Side-chain changes in a nanobody designed against an Enterobacterales ASCH domain-containing protein

Target sequence: MISKEILAAKYPTAVYAAFGDSSELADELAELIASGVKTGSCGSLAGCIEENAFPVIGAYGIVENGSGVPVCVIRTTRLHLLRFSEMTDELARKEREGDLSLDYWKKEHQRFFEGEGTFTEDMEVIFEEFSLIERIQ

Starting nanobody sequence: QLQLVESGGGLVQAGGSLRLSCTASGSVSRAGWFRQGPGKEREFVASIWTGDGSTYYVDSVKGRFTISRDNAKNTLYLQMNSLKSEDTAVYYCAAARSSFRRGYVHWGKGTRVTVSS

Predicted complex (target, then binder):
């Protein structure tokens, strides 16, 4: 198991974060990322503005599971700005959620953005693509 | 902008109890408490997930502290029992909102807890 100090030395600028809004979902999404099959994630533009925190092409991220344990390192490779209503099947599948359909993706993300307080029919989203750099064991 | 306001800090004798509150101006996906003791780095204390209510604690507070949430009031609580002098710190409420996985990026100003011997 890699130590906190070794990880921080190797990736000094990486942001540590979990994906999802529950411990169980965070575990599931972290495993999908660590296996290399989940290569995308979507957030609201309004949320990025409110948090003053935007994904940056080339930046490293350290993915935590639902218990806060680092499981892998990713790197942002592409950003898409689009409206929620303009999401495509191709991009939605990169999140690897549910039955991989765009309909499932929209239901889950509407639920999330309503909970965040950012959902509107015209809302803009940032879709981030990333690649797996290494697993943390 | 999401705002987090802590309350409930104060002076308490060792072995006593205190309850901290944190009111959020909106919904969050994960919320928690962190603390910073004199001359120390800020450390994780406890967290709760809004989706399934799962909670996590640093080992030093397990069995003594309880994190909870009132979803109707957007309020996070930390019940602190059996307090020790080493629990003396400024306690910060923190939250994560973005599905982008950003860590805790929203922070309150903190509330001071002093545990006297």
């Amino acid at each position: 198991m890699i130590s906190k100090e070794i990880l921080a030395a190797k990736y000094p600028t990486a942001v540590y974060a979990a994906f999802g809004d529950s411990s169980e979902l965070a575990d599931e999404l972290a495993e999908l990322i660590a296996s290399g099959v989940k290569t995308g994630s979507c957030g609201s533009l309004a949320g990025c503005i409110e948090e003053n925190a935007f994904p940056v092409i080339g930046a490293y991220g350290i993915v935590e599971n639902g218990s806060g344990v680092p499981v892998c390192v990713i790197r942002t490779t592409r950003l898409h700005l689009l409206r929620f209503s303009e999401m495509t099947d191709e991009l939605a599948r990169k999140e690897r959620e549910g039955d991989l359909s765009l309909d499932y993706w929209k239901k889950e993300h509407q639920r999330f953005f309503e909970g965040e307080g950012t959902f509107t029919e015209d809302m803009e989203v940032i879709f981030e693509e990333f690649s797996l750099i290494e697993r943390i064991q | 902008q999401l705002q987090l306001v802590e309350s409930g800090g104060g002076l308490v004798q060792a072995g006593g109890s205190l309850r901290l509150s944190c009111t959020a101006s909106g919904s969050v996906s994960r919320a928690g408490w962190f603390r910073q003791g004199p001359g120390k780095e800020r450390e994780f204390v406890a967290s709760i997930w809004t989706g399934d209510g799962s909670t996590y604690y640093v080992d030093s507070v397990k069995g003594r502290f309880t994190i909870s949430r009132d979803n109707a009031k957007n309020t996070l609580y930390l019940q602190m029992n059996s307090l020790k002098s080493e629990d003396t710190a400024v306690y910060y409420c923190a939250a994560a909102r973005s599905s982008f996985r950003r860590g805790y990026v929203h922070w309150g100003k903190g509330t001071r807890v002093t545990v006297s011997s």

The site on the ASCH domain-containing protein included the A17–A26 stretch and nearby G66–S67 loop, the S41–G43 strand with P55, and the acidic helix residues E50, E51 and E116. In the starting binder, W49 lay against the first region, F100 covered the strand, and R97 formed a salt bridge with target E50. Numbering is sequential along each chain and follows no antibody scheme.

All structures and binding effects described here were computed rather than measured. Each mutant was made from and compared with the reference, meaning the best design up to that point.

W49Y, F100Y and R101W yielded a binder predicted to grip the target less firmly than the starting reference. W49 had spanned target A18, D21–S23, A26 and G66, F100 had covered the strand, and R101 had rested on target A17 and F19. The mutant could not be placed reliably, so its contacts offered no explanation.

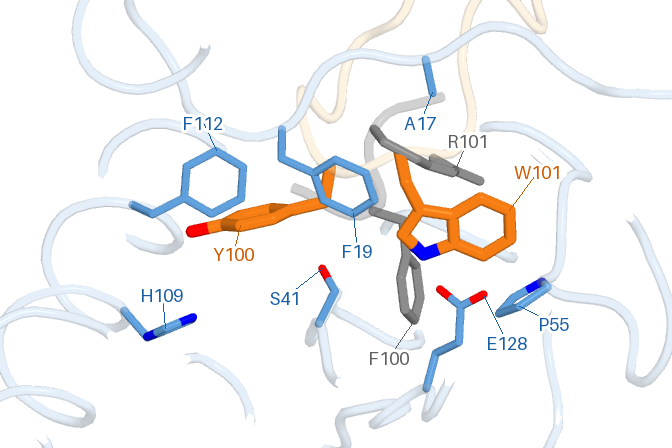
F100Y and R101W near target A17, F19, S41 and P55, with old side chains in gray, new ones in orange and target residues in blue. Dashes in these pictures mark polar contacts in a single prediction; only those that persist from model to model count as bonds in the text.

W49Y, S99W and R101Y were flagged for a predicted loss of affinity. Binder S99 had hydrogen-bonded to target S41 and C42 and touched F112. No dependable binding mode emerged. Tryptophan may have been too bulky beside the strand, although the other changes could also have been responsible.

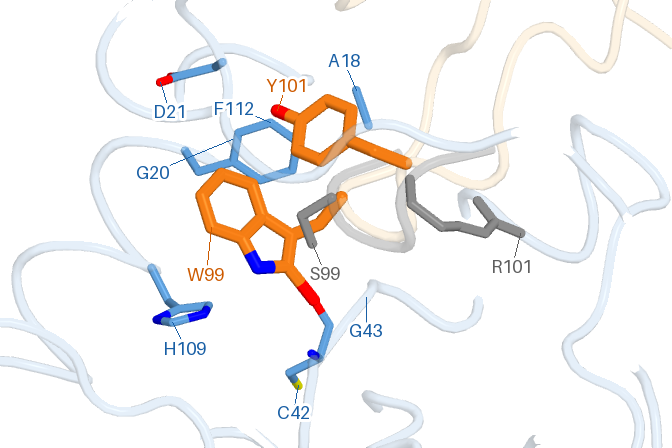
R101Y and S99W with target A18, G20, C42 and F112.

Computed affinity after S98Y stood far above that of the reference. The serine had only grazed the target, whereas tyrosine lay against target G47, E50, E51, E116 and T118 and hydrogen-bonded to E50. The ring probably filled unused space between the helices, with a polar tip suited to their acidic surface. Binder S99 and R102 also gained hydrogen bonds to target E116 and A18, respectively, while binder S27 and S29 lost contacts. S98Y was carried forward.

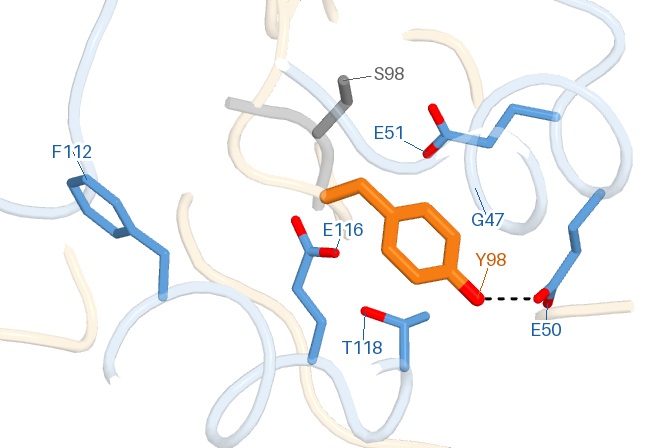
S98Y among target G47, E50, E51, E116 and T118.

For the V28T, F100L and R102N mutant, the modelled strength of binding grew. L100 retained the packing on target S41–G43 and P55 over a smaller footprint. N102 kept the main-chain hydrogen bond with target A18, packed against that residue and added a bond to the G20 backbone, suggesting that a short amide suited this loop. Binder position 28 made no steady contact in either form. All three changes entered the reference, with their separate contributions unresolved.

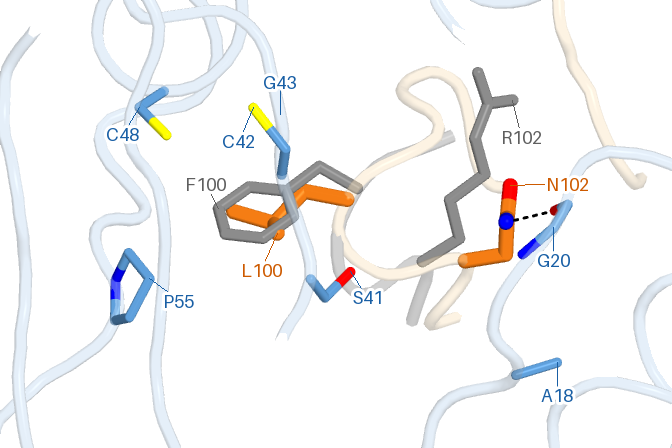
F100L and R102N with target A18, G20, S41–G43 and P55.

The predicted consequence of W49S, D52G, S99T and N102S was greatly weakened binding. In the reference, D52 had hydrogen-bonded to the backbone of target S23 and E24, S99 to target E116, and N102 to target A18 and G20. The mutant had no reliable pose. Removing the broad W49 ring while shortening two polar side chains plausibly left too little to hold the target's A18–A26 stretch.

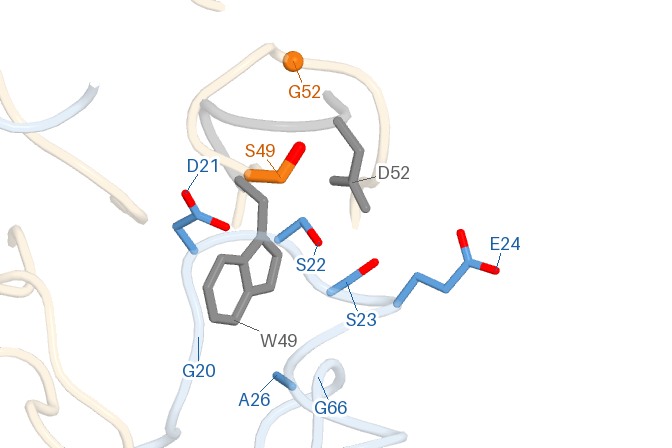
W49S and D52G near target D21–E24 and G66, with the mutant laid onto the reference pose.

Y56R, Y98Q, S99V and L100I gave a binder expected to hold the target less firmly than the reference. R56 reached target S67 but lost the tyrosine's hydrogen bond to S23. Q98 bonded to target G47 and E51 in place of E50, V99 gave up the bonds to target E116, and I100 lost target S41 and P55 while gaining F19. The new hydrogen bonds apparently did not make up for the contacts surrendered.

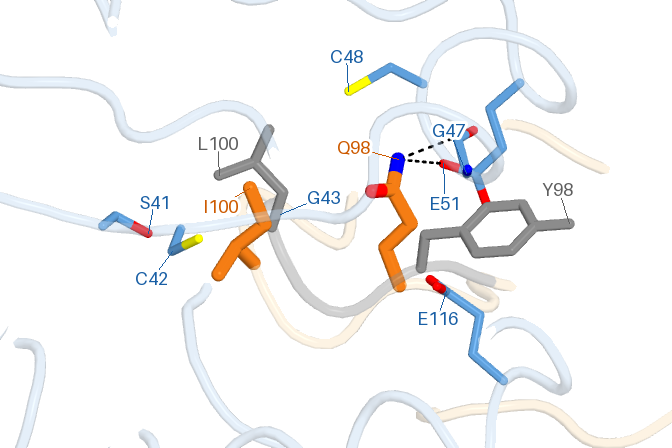
L100I and Y98Q with target S41–G43, G47 and E51.

R30Y, W49Y and L100Y were flagged for a large computed drop in affinity. R30 had formed a salt bridge with target E64, which neutral tyrosine could not reproduce. Tyrosine also offered less surface than W49 and needed more room than L100. These remained only possible causes, as the modelled complex was too uncertain to interpret.

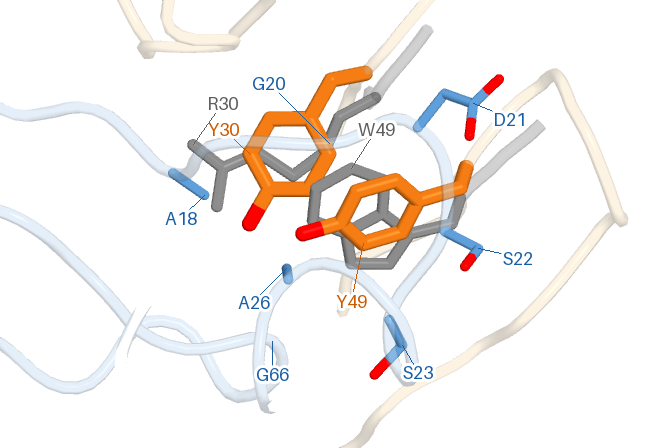
W49Y and R30Y with target A18, D21, S23 and G66.

Predicted affinity after R30I, D52H and Y98N fell far below that of the reference. The changes removed the charge paired with target E64, the carboxylate at the start of the target's S23 helix, and the ring lying against target E50 and E51. No trustworthy pose showed which loss mattered most.

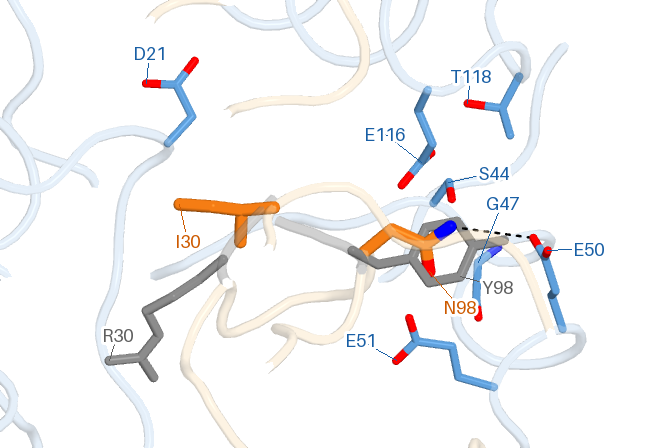
Y98N and R30I with target D21, G47, E50 and E51.

For the Y56N, Y98Q and R101N mutant, the modelled strength of binding shrank sharply. N56 lost target S23 but bonded to the G66 backbone, and Q98 only brushed the surface. R101 had packed on target A17 and F19 and formed a salt bridge with E128, and N101 did neither. Asparagine probably lacked the necessary reach and charge, though its effect was not isolated.

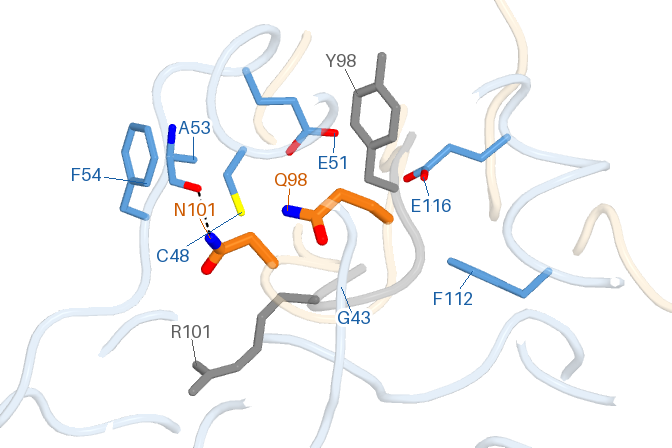
Y98Q and R101N with target C48, E51, F54 and E116.

The computed consequence of G51A, Y56I, Y98G and G103A was strengthened binding. The new methyl groups of A51 and A103 settled against target S22 and A17, respectively, which the glycines had scarcely reached. I56 kept only the contact with target S67. G98 gave up the ring's packing but hydrogen-bonded through its backbone to target E51, and binder S99 gained contact with target G47. A closer fit of small residues may have outweighed the missing rings, although the contacts did not fully explain the gain. All four changes passed into the reference.

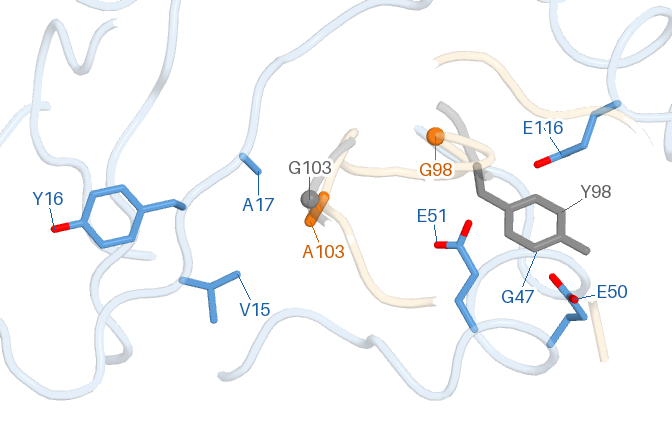
Y98G and G103A with target Y16, A17, E50 and E51.

G98F, S99W and N102I produced a binder predicted to grip far less firmly than the reference. F98 recovered much of the earlier tyrosine's packing but lacked the glycine's bond to target E51. W99 lost the hydrogen bond to target E116 and made only glancing contact, while I102 kept just the main-chain bond with target A18. Added hydrophobic bulk seemed a poor substitute for these polar contacts.

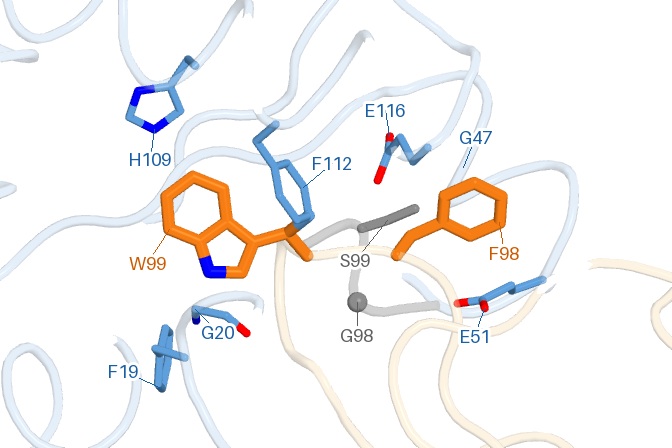
S99W and G98F with target G47, E51, F112 and E116.

S27V, S29R and S99T were flagged for a large predicted loss of affinity. V27 gained contact with target E50, and R29 left target D21 to form salt bridges with E51 and E116. T99 moved from target G47 and E116 to the strand, where binder L100 lost its contact with target G43. The whole binder had shifted, so the new salt bridges may have come at the cost of a better overall fit.

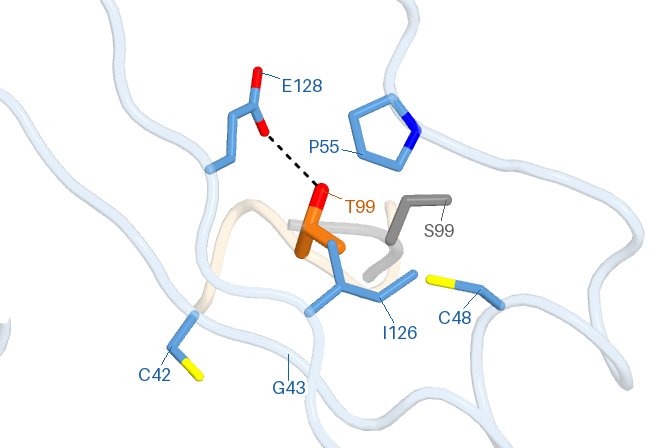
S99T near target C42, G43, P55 and E128, with the reference binder laid onto the new pose.

Expected affinity after W49T, R97Q and S99Q stood far below that of the reference. Threonine could hardly cover the surface W49 had occupied, and glutamine lacked the charge that had paired R97 with target E50. Whether Q99 could keep the serine's bond to target E116 was unknown, because the mutant could not be positioned with confidence.

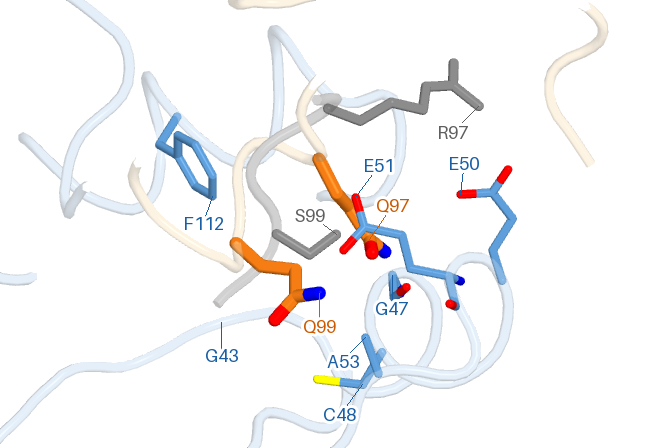
S99Q and R97Q near target G47, E50 and E51, with the mutant laid onto the reference pose.

For the A51L, I56A, R97N and L100N mutant, the computed strength of binding shrank greatly. The pose shifted, with L51 touching target D21 instead of S22 and A56 staying on target S67. N97 lost the salt bridge to target E50, and N100 traded broad packing for hydrogen bonds to target S41 and G43. A polar amide was probably ill suited to a patch that included target C42, C48 and P55.

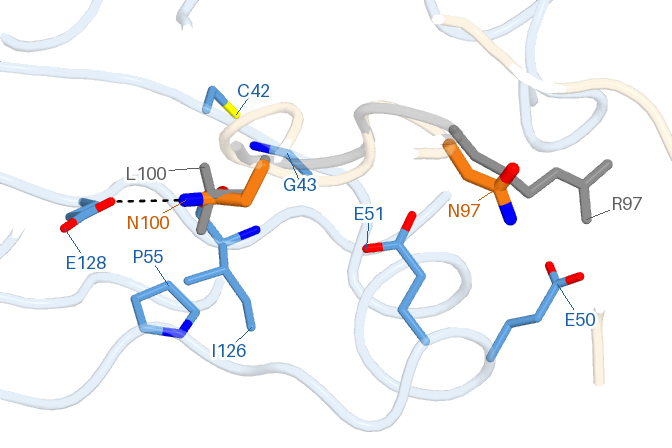
L100N and R97N with target C42, G43, E50 and P55.

The predicted consequence of S54T, I56L and S99D was much weaker binding. S54 had only skirted target S23, I56 had rested on target S67, and S99 had bonded to target E116. Aspartate may have been repelled by that glutamate, but no credible pose was available to support this.

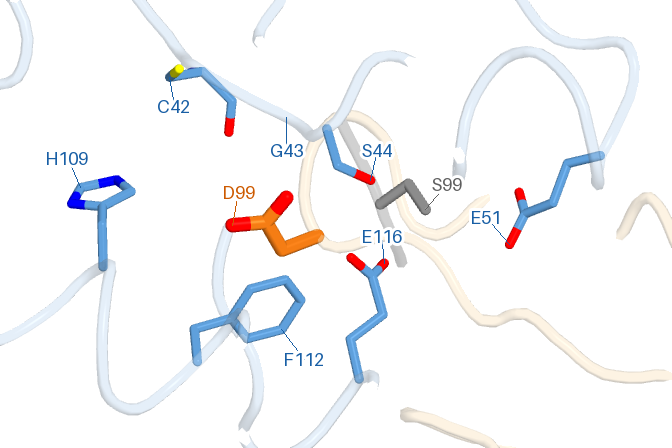
S99D with target C42, E51, F112 and E116.

The best design overall carried V28T, G51A, Y56I, S98G, F100L, R102N and G103A. It had a confidently modelled interface and was predicted to bind far better than the starting nanobody.

Final sequence: QLQLVESGGGLVQAGGSLRLSCTASGSTSRAGWFRQGPGKEREFVASIWTADGSTIYVDSVKGRFTISRDNAKNTLYLQMNSLKSEDTAVYYCAAARGSLRNAYVHWGKGTRVTVSS

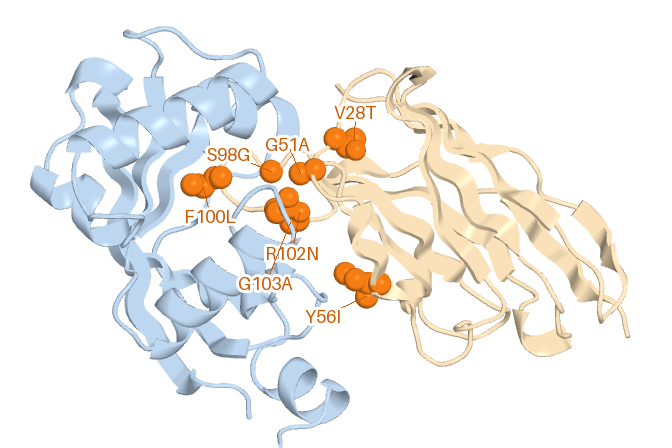
The final complex, with the target in pale blue, the binder in pale orange and side chains differing from the start as orange spheres.

Overall, the predictions favored a binder with tryptophan at 49 across the target's A18–A26 stretch and leucine at 100 on its S41–G43 strand. They also favored arginines at 30, 97 and 101, paired with target E64, E50 and E128, respectively. Short polar side chains suited positions 99 and 102, with serine bonding to target E116 and asparagine to the backbone of target A18 and G20. Alanine fitted at 51 and 103. At 98, tyrosine was the only change shown to help on its own, yet glycine served in the best combination.

Every mutant that replaced W49, S99 or one of those three arginines fared worse, as did those with tyrosine, isoleucine or asparagine at 100. Because these changes always came with others, the individual preferences remained inferences. Within that limit, the predictions favored keeping the tryptophan and the salt bridges, and avoiding bulk or negative charge at 99 and polar side chains at 100.